The target is an HTH merR-type domain-containing protein from the Terrabacteria group.

Target sequence: MKTYSIRELSELFALPASTLRYYEEVGLLTDIKRDGKHRVYEECHFHRLKALCCFKETGMSIAQLQTFFSYEKDTNKNEEMVELLAEHTEKVSAQIENLQKNMQHVQRKLAFYQDICQAKQAQQPLPEWDEYRDKVFPRI

Starting minibinder sequence: SLLSDDDDSEEADAKVVAWGATVSLDMLAFVVERAERNLGGRVSRRKLERFQRGYRVKAAIEAAEQQQQ

The predicted pose of the binder on its target:
């Protein structure tokens, strides 16, 4: 069975050790064994921490994460889990749409300044921003 | 430990490669991507390059295994 010290897990996830201790304190990481004073994390903790990072980065609060893992432990809460994940999926979909809109603005600026550089190199009149303001690029 | 803070890069590189052999490419990619996002903060360039090496070695091993009959 592969195990990790708190230092190793902290380095693999680029998280402070204090954050790992906090997750244990609030019940997001559980069943952590000790070897003397030292925490011993197992592969299940690695995978749970990966899931925590994904959900936190997509906007779940600590309270929502606590609810998620409480539902995961309770086979009578599967419908509640579906509702939680469906709501979160809609939130993430809205984040994706907003990022795609913001990418359009970045792409407009990029095209504008690329064409400025080309016009200067060719000694031609510079393009004007009005030509790019409403330009539409393919979505990624 | 699995990962060392020491400047002994050869020993630390070998430990990451050995650990990398025991985990999936998806897990290694996850570790590399987190390290990239934290470069200059909690992750030094040396640690990022060490994780990237572990990924590349694992990927090469899997590619070679798939080309065998």
């Amino acid at each position: 069975m592969k195990t990790y010290s708190i230092r190793e897990l902290s380095e693999l996830f680029a998280l402070p050790a204090s954050t790992l201790r906090y997750y244990e304190e609030v019940g997001l990481l559980t069943d952590i064994k000790r070897d003397g004073k030292h925490r011993v994390y197992e592969e299940c903790h690695f995978h749970r921490l990966k899931a925590l990072c994904c959900f936190k980065e997509t906007g779940m609060s600590i309270a929502q994460l606590q609810t998620f893992f409480s539902y995961e432990k309770d086979t009578n809460k599967n419908e509640e889990m579906v509702e939680l994940l469906a709501e979160h999926t809609e939130k993430v979909s809205a984040q994706i749409e907003n990022l795609q809109k913001n990418m359009q603005h970045v792409q407009r600026k990029l095209a504008f300044y690329q064409d400025i550089c080309q016009a200067k190199q060719a000694q031609q009149p510079l393009p004007e921003w009005d030509e790019y303001r409403d330009k539409v690029f393919p979505r990624i | 430990s699995l990962l060392s803070d020491d400047d002994d890069s050869e020993e630390a590189d070998a430990k990451v490669v050995a650990w990398g052999a025991t985990v999936s490419l998806d897990m290694l990619a996850f570790v590399v991507e987190r390290a990239e996002r934290n470069l200059g903060g909690r992750v030094s360039r040396r640690k990022l390059e060490r994780f990237q090496r572990g990924y590349r070695v694992k990927a090469a091993i899997e590619a070679a295994e798939q080309q065998q009959q």

All structures and binding effects described here are computed predictions, and none has been tested by experiment.

## Leu2Lys and Thr22Ser

Problem: What follows from combining Leu2Lys, near the binder's N-terminus, with Thr22Ser in its first helix?

Solution: Predicted binding is reduced. Leu2 packs against the target's Glu8 and Leu12 and makes a backbone hydrogen bond to Glu8, whereas lysine finds no lasting partner. The binder's Asp5 also loses its salt bridge to the target's Arg7. Position 22 only grazes the target either way, so a loosened tail may be responsible, though the changes are not tested separately.

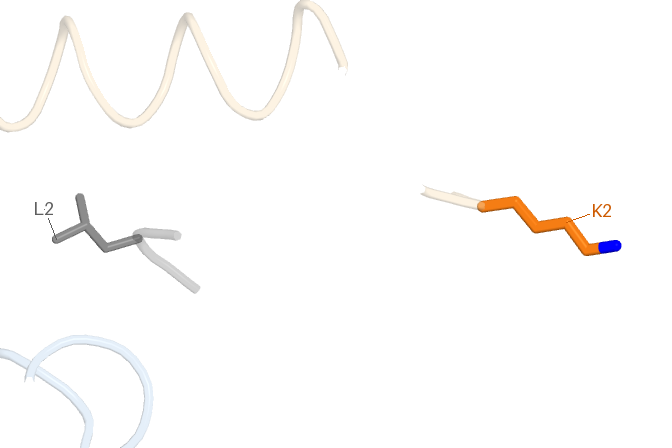
Leu2Lys, with the old binder overlaid on the new pose; close-ups show old side chains in gray, new ones in orange and target residues, when near enough, in blue. The close-ups each come from a single predicted structure, whose polar contacts are dashed; the text counts only contacts that most of the models share.

## Phe30His

Problem: Can histidine stand in for Phe30 in the binder's second helix?

Solution: Predicted binding falls sharply. Phe30 lies against the target's Phe13 and Lys50, but the histidine variant cannot be placed reliably. A smaller, more polar ring probably suits phenylalanine and the hydrocarbon stem of lysine less well.

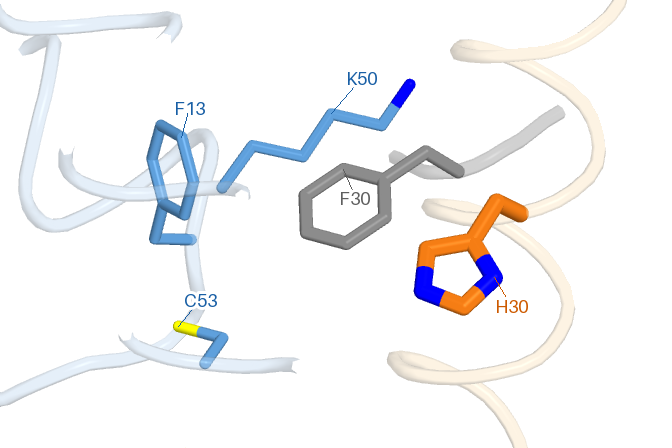
Phe30His, overlaid on the parent's pose, with target residues Phe13, Lys50 and Cys53.

## Asp5Asn and Asp26Asn

Problem: What happens when Asp5Asn in the binder's tail and Asp26Asn in its second helix remove two negative charges?

Solution: The pair greatly reduces predicted binding and leaves the binding mode uncertain. In the parent sequence, Asp5 forms a salt bridge with the target's Arg7, despite lying near the like-charged Glu11, and Asp26 brushes the target's Lys50. Weaker attraction to these positive residues is a plausible cause, but neither change can be singled out.

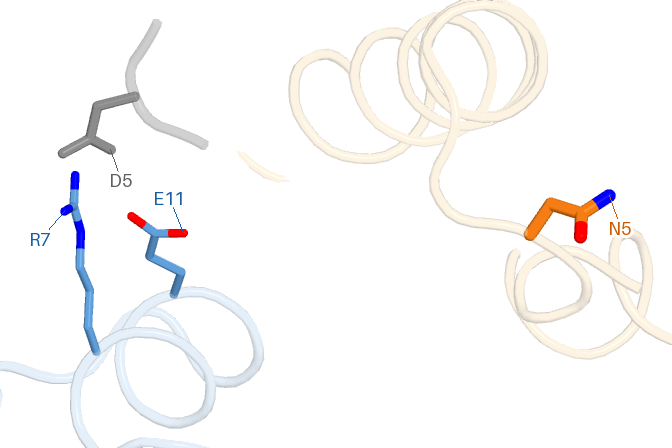
Asp5Asn, overlaid on the parent's pose, with the target's Arg7 and Glu11.

## Phe30Leu

Problem: How does the binder fare with the nonpolar replacement Phe30Leu?

Solution: Predicted binding is greatly reduced, and no dependable complex emerges. Leucine keeps the oily character of Phe30 but lacks its flat face. Taken with the histidine variant, this suggests that the target's Phe13 and Lys50 favor a ring that is both broad and hydrophobic.

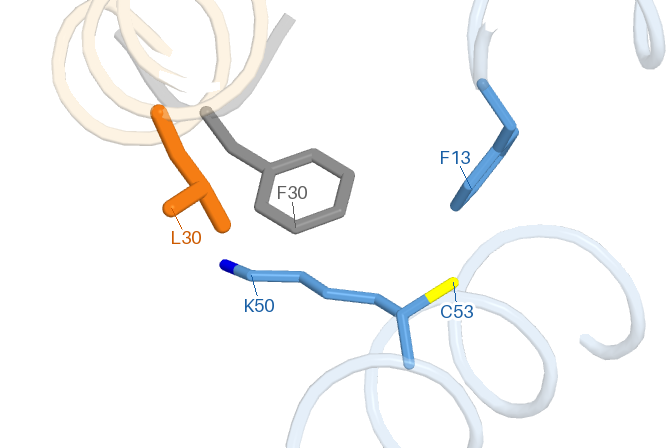
Phe30Leu, overlaid on the parent's pose, beside the target's Phe13, Lys50 and Cys53.

## Val43Lys

Problem: What does Val43Lys do in the loop between the binder's second and third helices?

Solution: It reduces predicted binding, and the variant's placement is unreliable. Valine only skims the target's Ala14, so direct contact explains little. A long, charged side chain may disturb the loop that also carries the binder's Arg42.

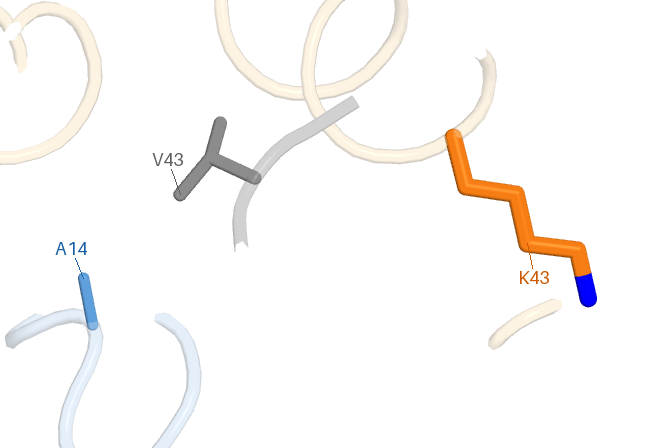
Val43Lys, overlaid on the parent's pose, near the target's Ala14.

## Leu2Glu and Arg37Tyr

Problem: How does Leu2Glu in the binder's tail combine with Arg37Tyr in its second helix?

Solution: Predicted binding is reduced, with no trustworthy model of the complex. Glutamate would put negative charge where leucine rests on the target's Glu8 and Leu12, and tyrosine cannot reproduce Arg37's salt bridge to the target's Glu57. Either could contribute.

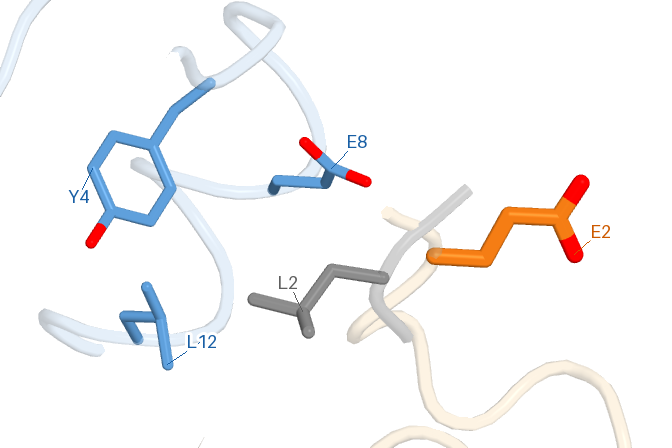
Leu2Glu, overlaid on the parent's pose, with target residues Tyr4, Glu8 and Leu12.

## Arg37Lys

Problem: What is the effect of Arg37Lys alone in the binder's second helix?

Solution: Predicted binding is essentially unchanged. Lysine forms a salt bridge with the target's Glu57 just as arginine does, suggesting that either positive side chain serves here. The parent sequence keeps arginine.

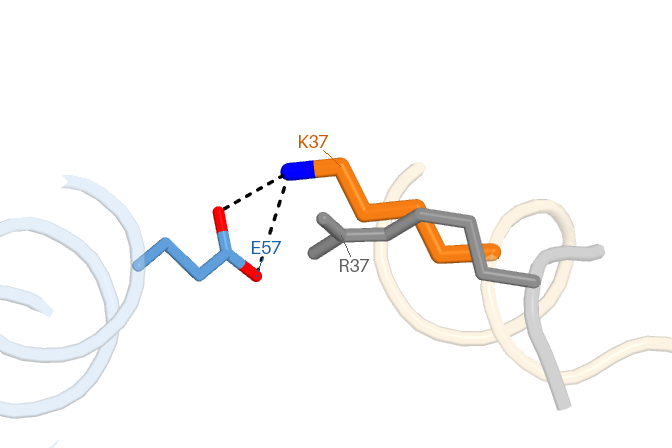
Arg37Lys with the target's Glu57.

## Met27Trp and Val31Trp

Problem: How does the binder respond to Met27Trp and Val31Trp, a turn apart on its second helix?

Solution: A large reduction in predicted binding follows, and the variant has no convincing position on the target. Met27 normally nestles against the target's Phe46 and His47, and Val31 against its Leu12. Two bulky, rigid rings probably overfill this space, although one alone might be responsible.

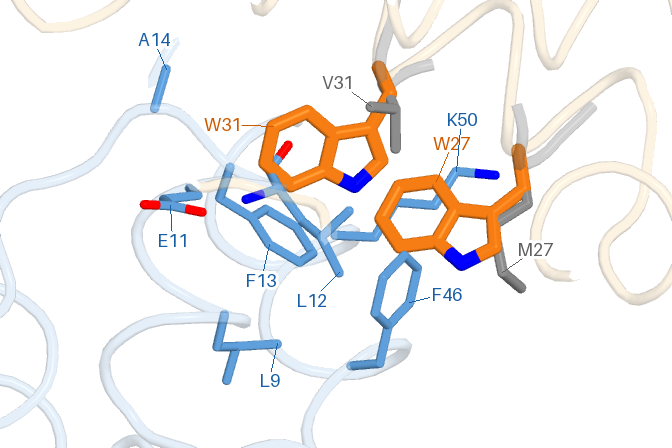
Met27Trp and Val31Trp, overlaid on the parent's pose, among target residues including Leu12, Phe13, Phe46 and Lys50.

## Arg42Trp

Problem: What comes of Arg42Trp in the loop after the binder's second helix?

Solution: Predicted binding is reduced. Tryptophan covers the target's Ala14, Leu15 and Pro16 as arginine does, but the hydrogen bond to its Ser10 disappears. The binder's tail also loses contacts with the target's Arg7 and Glu8. Arginine may suit this site because it combines a stem for packing with a flexible polar tip.

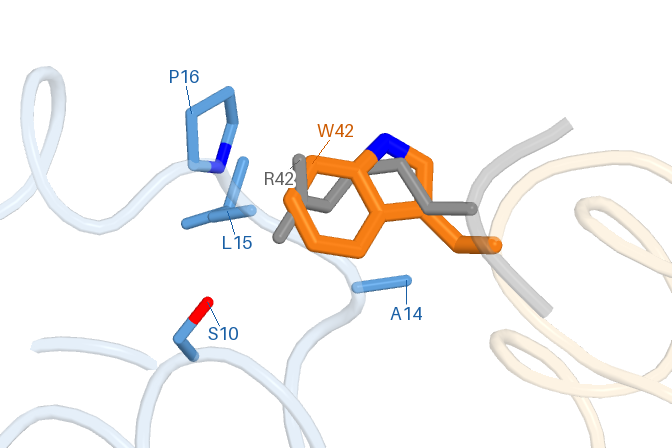
Arg42Trp with target residues Ser10, Ala14, Leu15 and Pro16.

## Val23Met and Asn38Phe

Problem: What results from Val23Met, in the loop after the binder's first helix, together with Asn38Phe in its second?

Solution: Predicted binding is improved, and this variant becomes the parent sequence. Val23 has no persistent contact, but the longer methionine reaches the target's Phe46. Phe38 packs on the target's Ala14, as asparagine does. The binder's Phe30 and Val31 also engage Phe46, and its Met27 reaches the target's Glu43. Fuller hydrophobic packing may explain the gain, though credit cannot be divided between the changes. The tail's hydrogen bond to Glu8 and salt bridge to Arg7 vanish, so they appear dispensable here.

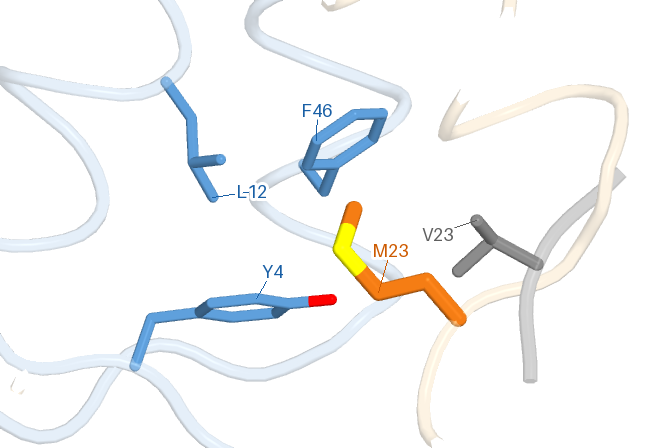
Val23Met with the target's Tyr4, Leu12 and Phe46.

## Val16Ile and Gly54Ala

Problem: Does it matter if Val16Ile and Gly54Ala slightly enlarge residues in the binder's first and third helices?

Solution: Predicted binding stays about level. Neither position touches the target consistently, before or after, which probably explains the indifference. The changes are not carried forward.

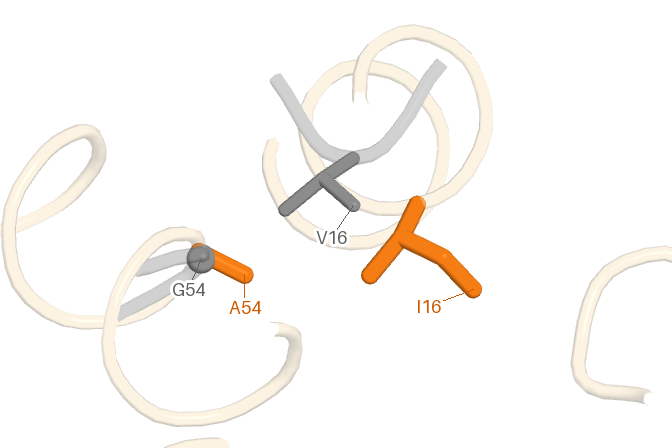
Val16Ile and Gly54Ala, with no target residue near enough to show.

## Gly20Leu

Problem: What does Gly20Leu do in the binder's first helix?

Solution: It improves predicted binding and joins Met23 and Phe38 in the parent sequence. Glycine makes no regular contact, and leucine only brushes the target's Leu12. However, the neighboring Trp19 gains packing against the target's Lys2 and Tyr4, and the binder's Leu3 against the target's Glu8. Leucine favors a helix more than glycine does, so it may act indirectly by steadying Trp19.

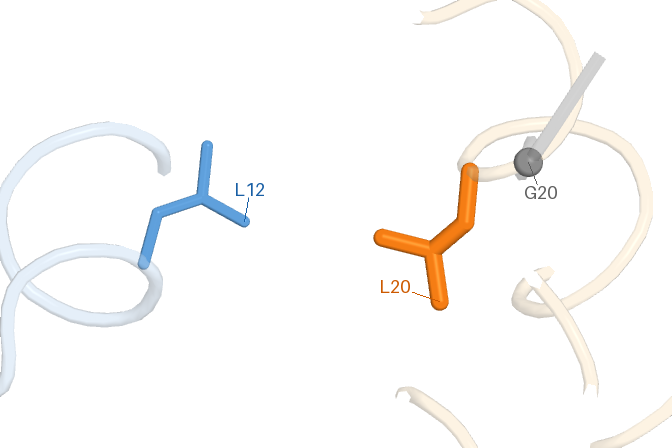
Gly20Leu beside the target's Leu12.

## Met27Ile

Problem: Can isoleucine, of similar size, replace Met27 in the binder's second helix?

Solution: Predicted binding drops steeply, and the complex cannot be modeled with confidence. In the parent sequence, Met27 fits among the target's Tyr4, Glu43, Phe46 and His47. Isoleucine is shorter and branches near the backbone. This site seems to favor a slender, flexible chain, a reading also consistent with the double tryptophan variant.

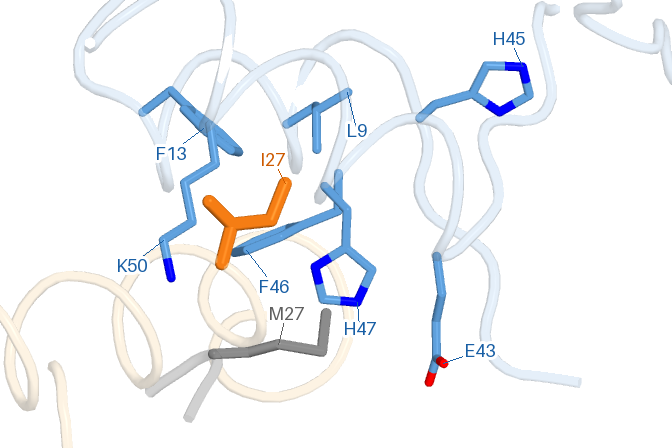
Met27Ile, overlaid on the parent's pose, among target residues including Glu43, Phe46 and His47.

## Gly54Ala

Problem: How does Gly54Ala behave alone in the binder's third helix?

Solution: Predicted binding is effectively unchanged, so glycine stays. Neither residue holds a contact with the target. Elsewhere, the binder's Trp19 gains a backbone hydrogen bond to the target's Lys2 but leaves its Leu12, and the binder's Met27 leaves the target's Tyr4, with no evident net effect.

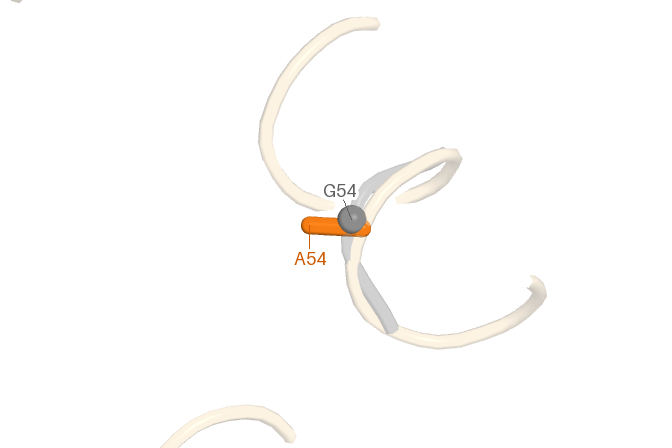
Gly54Ala, with no target residue close enough to appear.

## Phe51Tyr

Problem: What does the hydroxyl added by Phe51Tyr contribute in the binder's third helix?

Solution: It leaves predicted binding about the same. Tyrosine preserves the packing on the target's Leu12 and adds a hydrogen bond to the backbone of its Glu11. That bond may merely replace one with water. The parent sequence retains phenylalanine.

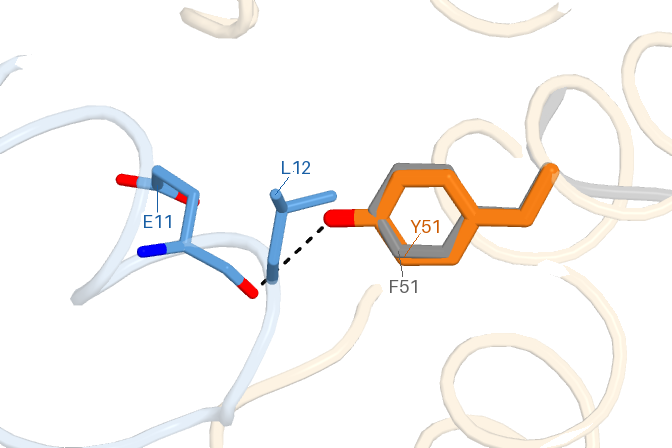
Phe51Tyr with the target's Glu11 and Leu12.

## Val43Ala

Problem: What happens when Val43Ala shortens a side chain in the loop before the binder's third helix?

Solution: Predicted binding is reduced, and valine stays. Alanine loses the light touch on the target's Ala14, and the binder's Phe38 and Arg42 also lose hold of that residue. New contacts from Phe38 to the target's Glu57, and from the binder's Lys47 to the target's Glu11, apparently do not compensate. As with the lysine variant, the result suggests that valine helps shape the loop.

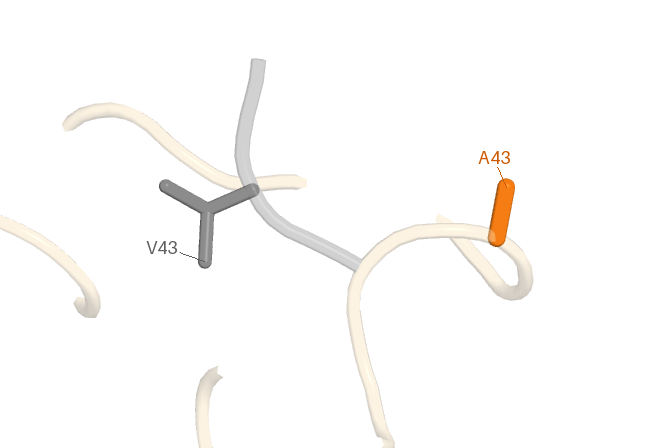
Val43Ala, with the old binder overlaid on the new pose and no target residue near enough to show.

## What the predictions favor

The best design carries Gly20Leu, Val23Met and Asn38Phe. Its interface is confidently modeled, and its predicted binding is greatly improved over the start.

Final sequence: SLLSDDDDSEEADAKVVAWLATMSLDMLAFVVERAERFLGGRVSRRKLERFQRGYRVKAAIEAAEQQQQ

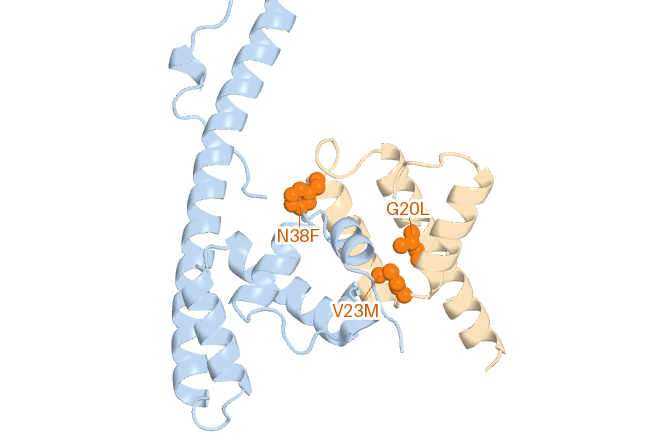
The final complex, with the target in pale blue, the binder in pale orange and the changed side chains as orange spheres.

The predictions favor hydrophobic coverage of the target's Tyr4, Leu12, Phe13 and Phe46, supplied by the binder's Trp19, Met23, Met27, Phe30, Val31 and Phe51. Shape appears to matter most at binder positions 27 and 30, which prefer flexible methionine and a phenyl ring, respectively. Position 51 accepts phenylalanine or tyrosine, and leucine beats glycine at position 20.

Around this core, positive binder residues meet the target's acids: Arg34 and either arginine or lysine at position 37 pair with Glu57, while Lys47 pairs with Glu11. The target's loop from Ala14 to Pro16 is covered by the binder's Phe38 and by Arg42, which packs and hydrogen bonds, apparently supported by Val43.

The predictions argue against histidine or leucine at binder position 30, isoleucine at 27, paired tryptophans at 27 and 31, tryptophan at 42, and lysine or alanine at 43. More tentatively, since these changes come in pairs, they discourage a charge at position 2 and neutralizing both Asp5 and Asp26.